A binder for this site has to cover greasy side chains spread over strands, helices and loops, while accommodating the polar groups among them. The target is a calcineurin-like phosphoesterase domain-containing protein from Dothideomycetes incertae sedis, and the binder is a 66-residue miniprotein. Every structure and outcome here is computed, with no binding measured.

Target: MCLLGDIGLAKDEGLFIFLEKLLAGTPNLKIFYVMGNHEPYQISIQDTQSGFSAFEKSMTHQYDHRFILLDRKRFDSNETITVLGCTLWTSIMPSEILTVSSRLTDWNEIRGIKGWSVDDHLNAHKEDLTWLNQEVQKTNQTEPDRQIAILTYHSLATDPTANNSAHTGNDVKLGFVTDLSSQSCWTNPQVKLWAFGHNHYSCSYRDEANGKLVVSN

Starting binder: MDIDIRSVRFEFESPNGSVKIFEFVFLIDDDDDDRDEVVDEVQRLLREDRPPDDDLPPENLRIRVR

This is the structural model for those sequences.
Amino acid sequence: MCLLGDIGLAKDEGLFIFLEKLLAGTPNLKIFYVMGNHEPYQISIQDTQSGFSAFEKSMTHQYDHRFILLDRKRFDSNETITVLGCTLWTSIMPSEILTVSSRLTDWNEIRGIKGWSVDDHLNAHKEDLTWLNQEVQKTNQTEPDRQIAILTYHSLATDPTANNSAHTGNDVKLGFVTDLSSQSCWTNPQVKLWAFGHNHYSCSYRDEANGKLVVSN
Amino acid sequence: MDIDIRSVRFEFESPNGSVKIFEFVFLIDDDDDDRDEVVDEVQRLLREDRPPDDDLPPENLRIRVR
Repeated sequence: MCLLGDIGLAKDEGLFIFLEKLLAGTPNLKIFYVMGNHEPYQISIQDTQSGFSAFEKSMTHQYDHRFILLDRKRFDSNETITVLGCTLWTSIMPSEILTVSSRLTDWNEIRGIKGWSVDDHLNAHKEDLTWLNQEVQKTNQTEPDRQIAILTYHSLATDPTANNSAHTGNDVKLGFVTDLSSQSCWTNPQVKLWAFGHNHYSCSYRDEANGKLVVSN
Repeated sequence: MDIDIRSVRFEFESPNGSVKIFEFVFLIDDDDDDRDEVVDEVQRLLREDRPPDDDLPPENLRIRVR
């Protein structure tokens, strides 16, 4: 089972209690968790990463490695399938930076991510994307028979259906559109699936050019 | 084994009209009974126990499974 971000806040004990009770109540369940932009709200990115890493360590001991934090992580689910996961973040068009930074909760002093700038967001995107491209390239070079599932919070494409349903003529969501069409993490034929969690509505399609299954969740 | 998925979506509508969505993606592992067991446990936790978000009161939430 994959949880693709915005499940709860890392400051909230309720999030980790929910995850542990779910593992306890479902003895064969494996959880892949991708952090979204809401998990670090009202604390820092560093505190959020530390909290999830500590939880993953605890669940590895108690529940036979059935909770897997996907923070720039590869997990081989079997001999043929590799899971790659990260938040991904987004590029932001330079013309949209002031609009995005003034309107979104992420940069709110009280409710947002503590100590988080637009430059931090853009750097996190560059680091996650660089890591994804490197992992896909390494897998293609050394393990050409493996199939890859990519799990992210943020979306990879400019699909209007993926970004449209909660949108009321506002250009703010256009600032979160990332075109990955030229990136190896998209173009590599071993990548069979990309699932992402940023949308407020479900969609599923196969890309006609490469046959990849794209799922907004 | 080819990669395929099934998705399950839990929608919560709060009294102020805001909607929160918990989205679960299952990589196909060939056991529909295990998936249904997980969906039932998630519903139980969200309705009857502690939700993952302290701002989601369980009593006023409309839950929809898709």

Swaps are always in the binder. Each design is compared with the reference, the best so far, which is initially the starting binder.

## Design 1

Is binding lower or higher after P51A?

Prediction: Neither; essentially the same. Proline and alanine both only graze target G14, so there seems little to lose. The reference stays.

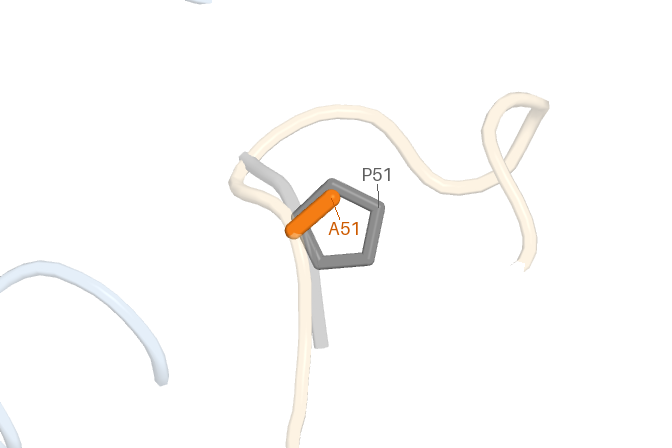
P51A, with no target residue near enough to draw; close-ups show old side chains gray, new ones orange and target residues blue. The close-ups each come from a single predicted structure, whose polar contacts are dashed; only those that persist from model to model count as bonds in the text.

## Design 2

Does R9G+I21Q+F26L+D54S make a better binder?

Prediction: No, a poorer one, with no reliable pose. In the reference, binder R9 hydrogen-bonds to target S202, F26 rests on target M1, I21 skims target D6, and D54 lies against the like-charged target D12. Glycine cannot make R9's side-chain bond, but no swap can be singled out.

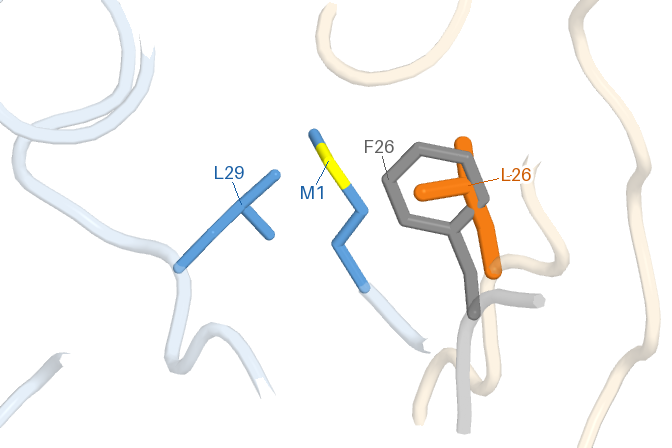
F26L near target M1 and L29.

## Design 3

How does V42T alter recognition of the target?

Prediction: Recognition worsens, and the pose becomes uncertain. The helix valine packs against target L22. Threonine is similar in shape but carries a hydroxyl, which may suit that greasy contact less well in this reference.

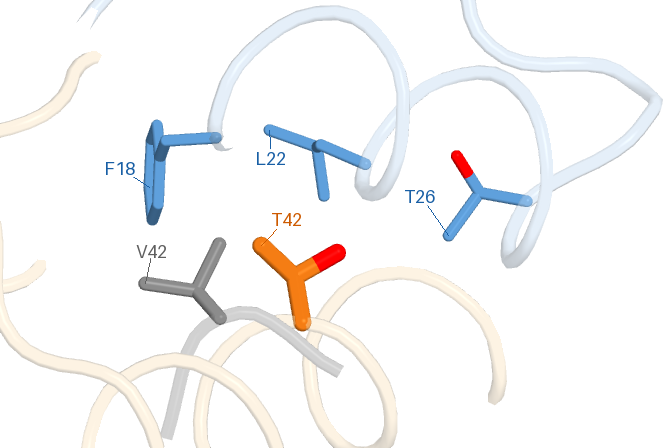
V42T, laid onto the earlier pose, near target F18, L22 and T26.

## Design 4

F26P: keep, cut, or indifferent?

Prediction: Cut; binding worsens, with no dependable pose. The phenylalanine lies on target M1, in the binder's second strand. Proline lacks a backbone NH and may distort that strand, right beside binder V25's backbone bond to target C2.

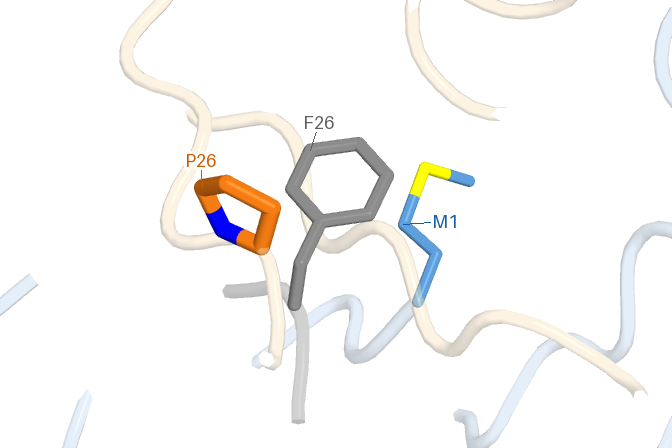
F26P, laid onto the earlier pose, near target M1.

## Design 5

Does binding fall or rise with E23Q+V25F+D29L?

Prediction: It rises, and this becomes the reference. Binder F25 keeps valine's backbone bond to target C2 and contact with N217, and also reaches target L4, V215 and S216. Binder L29 meets target S77 and I81, where aspartate had no steady partner. Binder Q23 hydrogen-bonds to target S202 as R9 lets go. Extra nonpolar burial plausibly helps, though the swaps share the credit.

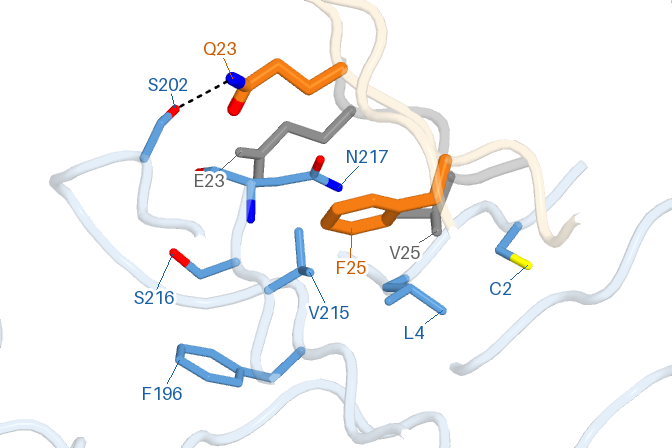
V25F and E23Q near target C2, L4, S202, V215 and N217.

## Design 6

Is the F10I+P15R+F24Y+E41R version a better binder?

Prediction: No, a far poorer one. Binder position 24 leaves target M1 and L3 for N217, perhaps because tyrosine's hydroxyl fits that oily patch badly. Position 41 trades target G25 for P27, and binder M1 loses its backbone bond to target Q147. Positions 10 and 15 have no steady contact before or after, though they could affect the fold.

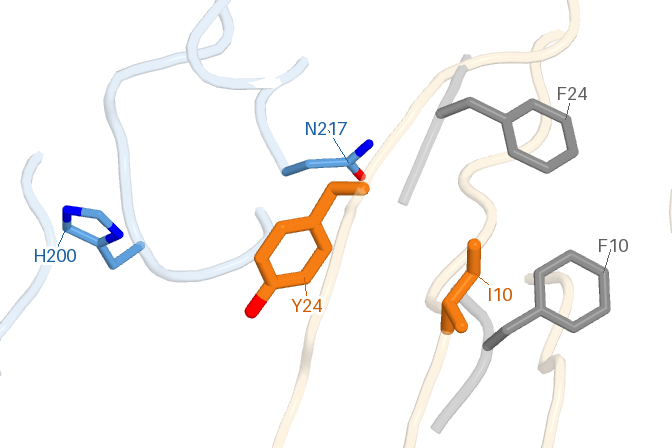
F24Y and F10I near target H200 and N217, with the old binder laid onto the new pose.

## Design 7

What does P52F do to recognition?

Prediction: Recognition improves, giving a new reference. The proline only brushes target D12, G14 and L15, and the phenylalanine only brushes target I7. The benefit may be indirect: binder P51 now settles on target I7 and L15, and binder S7 hydrogen-bonds to target N217.

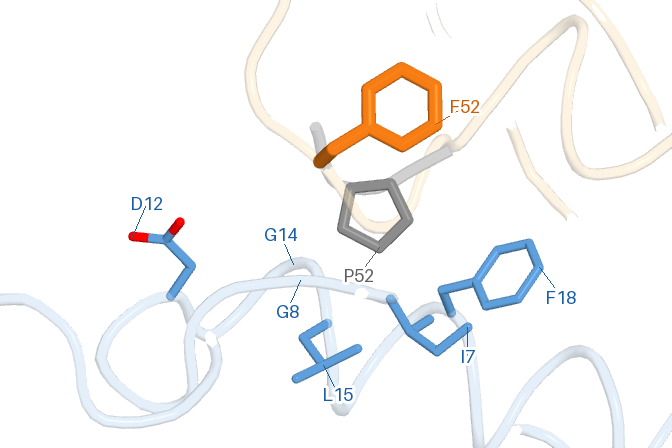
P52F near target I7, D12, G14, L15 and F18.

## Design 8

What is the call on D2P+I5V+Q23P+F25E?

Prediction: Cut; binding worsens sharply and the pose shifts. Binder E25 still bonds to target C2 and adds a bond to N217's backbone, but gives up L4, V215 and S216. The shorter binder V5 loses target L213, P2 drops a faint contact with target Q147, and P23 moves from target N217 to I7. A charge on a greasy patch and a proline within a strand are both suspects.

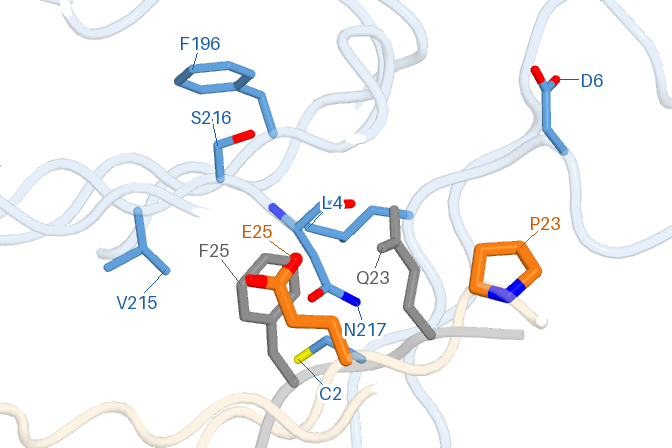
F25E and Q23P near target C2, L4, V215 and N217.

## Design 9

Is binding lower or higher after F22R+L29H+P51D?

Prediction: Much lower. Binder F22 covers target L3, I7 and F18, and P51 covers target I7, L15 and F18; their charged replacements make no steady contact. Binder H29 still meets target I81. Uncovering the nonpolar patch is the likeliest cost.

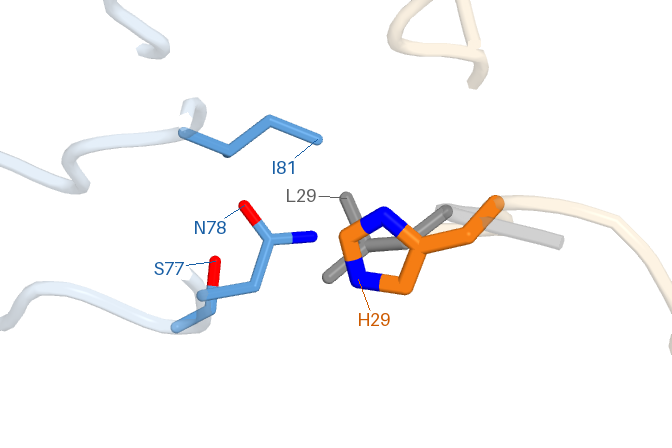
L29H near target S77, N78 and I81.

## Design 10

Does I3V give a better binder?

Prediction: No, they are on par, and the reference stays. Valine loses isoleucine's packing on target I81, Q147 and L193, and binder S7's bond to target N217 goes too. The contacts do not explain why this costs so little.

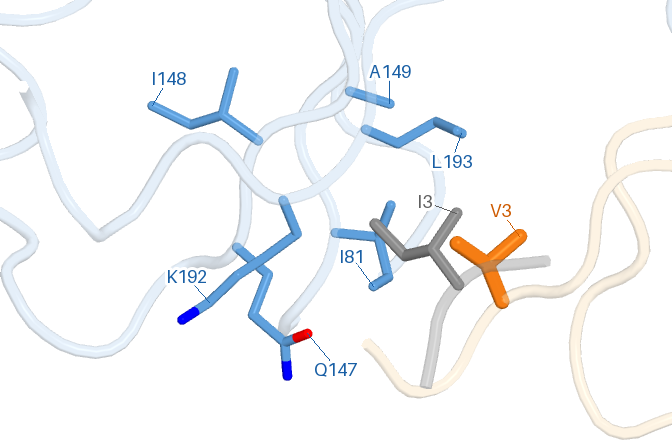
I3V near target I81, Q147 and L193.

## Design 11

How does S7P+Q23D+D33V+V42T change recognition?

Prediction: Recognition improves, and this becomes the reference. Binder P7 packs on target N217 in place of serine's hydrogen bond, while V8 and R9 gain hydrogen bonds to that residue. Binder D23 stays against it too. Binder V33 reaches target N28 and L29, where aspartate had no steady contact.

V42T, unfavorable alone earlier, is carried along. Position 42 now only skims target M1 and L22 with either side chain, which may make the hydroxyl tolerable. No swap's contribution is isolated.

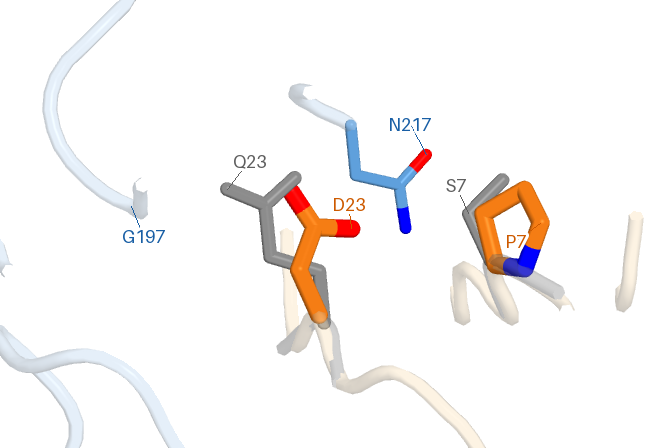
Q23D and S7P near target G197 and N217.

## Design 12

Keep or cut R9K+F24W+L29I+D49W?

Prediction: Cut; binding is far worse. Binder W24 adds target I7, F18 and N217 to its contacts, but F22 loses target L3 and I7, suggesting crowding. Binder W49 gives up the salt bridge with target K21 for D12, G14, L15 and F18. Position 9 switches its bond from target N217 to S202, while I29 keeps leucine's partners. The bulky rings may displace better-fitting contacts.

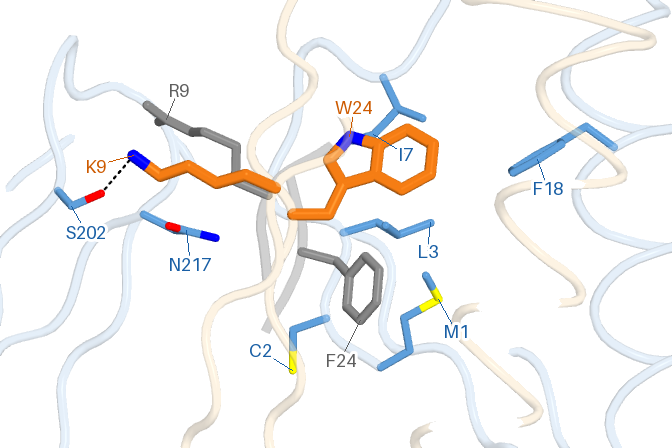
F24W and R9K near target M1, L3, I7, F18, S202 and N217.

## Design 13

Does binding fall or rise with F26L+R50K+P51A?

Prediction: Neither; it is about level, so the reference stays. Binder A51 loses proline's packing on target I7, L15 and F18, K50 drops a faint contact with target G14, and D49's salt bridge goes. Possibly in compensation, binder L26 sits more firmly on target M1 and R66 bonds to target S202.

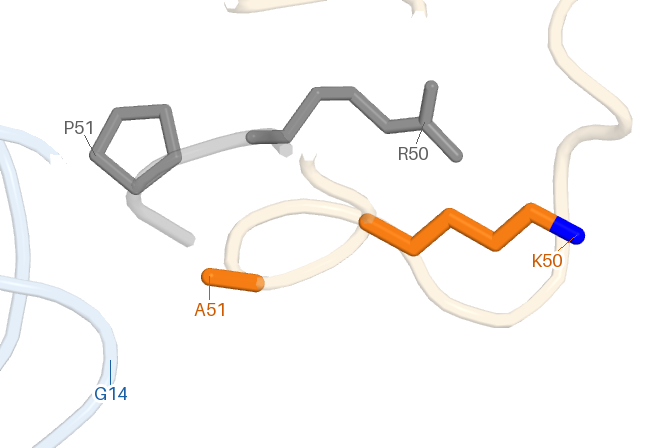
P51A and R50K near target G14, with the old binder laid onto the new pose.

## Design 14

Does F25Y+D32G+D49Q+P51L improve on the reference?

Prediction: No, they are comparable, and the reference stays. Binder Y25 keeps phenylalanine's contacts and adds bonds to the backbone of target F196 and N217. Binder Q49 trades the target K21 salt bridge for packing on I17 and F18, L51 retains only target F18, and G32 loses a light touch on target N28. Gains and losses may cancel.

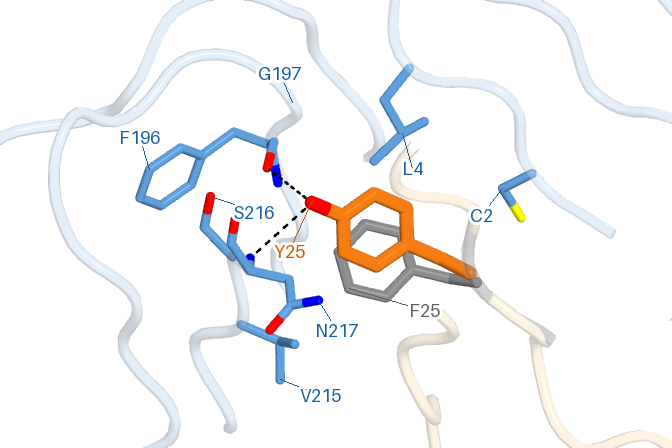
F25Y near target C2, L4, F196, V215 and N217.

## Design 15

How does D23W+F25L+L45V+R66H affect recognition?

Prediction: Recognition is about unchanged, so the reference stays. Binder L25 keeps the backbone bond to target C2 but packs only on V215, while W23 spreads from target N217 onto G197, perhaps compensating. Binder V45 retains target F18, K21 and L22, and position 66 has no steady contact either way.

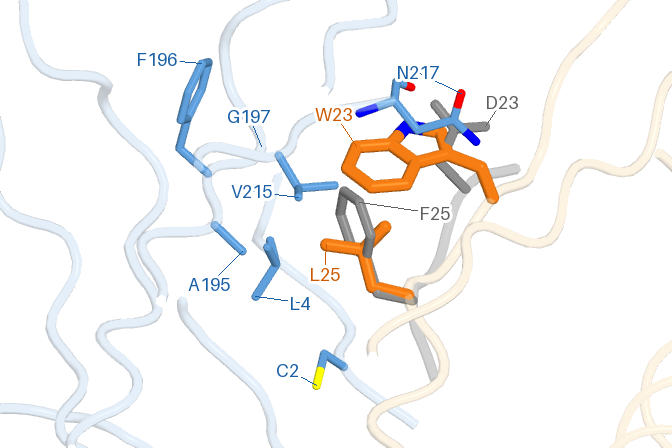
F25L and D23W near target C2, L4, G197, V215 and N217.

## What the target wants

The best overall is design 11, predicted to bind far better than the start. It carries S7P+E23D+V25F+D29L+D33V+V42T+P52F.

Its sequence: MDIDIRPVRFEFESPNGSVKIFDFFFLILDDDVDRDEVVDETQRLLREDRPFDDDLPPENLRIRVR

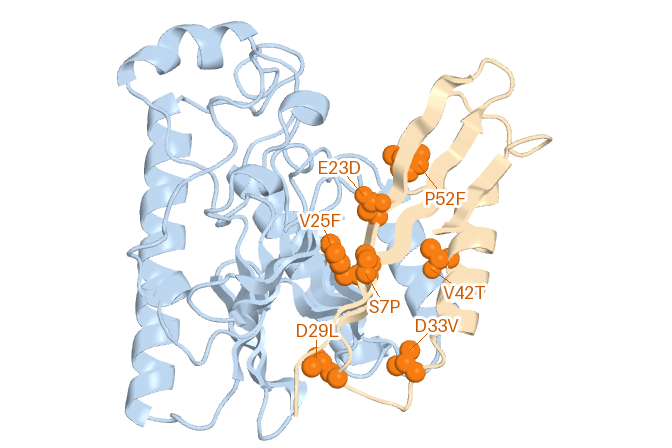
The final complex, target pale blue and binder pale orange, with side chains changed from the start as orange spheres.

The predictions favor an intact second strand whose position 25 bonds through its backbone to target C2 and lays a sizeable, largely nonpolar side chain on target V215. Phenylalanine serves there, and tyrosine and leucine appear in designs of equal standing. They also favor phenylalanines at binder 22 and 24, covering target M1, L3, I7 and F18, though neither was changed alone.

Around this core, the best model places nonpolar binder residues 3 and 5 on target L193, 29 on target I81, 33 and 38 on target L29, and 45, 46 and 51 on target F18. Binder 8 and 9 hydrogen-bond to target N217. Phenylalanine at 52 helps despite little direct contact, while I3, P51 and the D49 salt bridge appear negotiable.

The predictions argue against proline at 26 and, less certainly because other swaps came with them, proline at 23, charges at 22, 25 or 51, and larger rings at 24. Threonine at 42 appears tolerable only in some surroundings.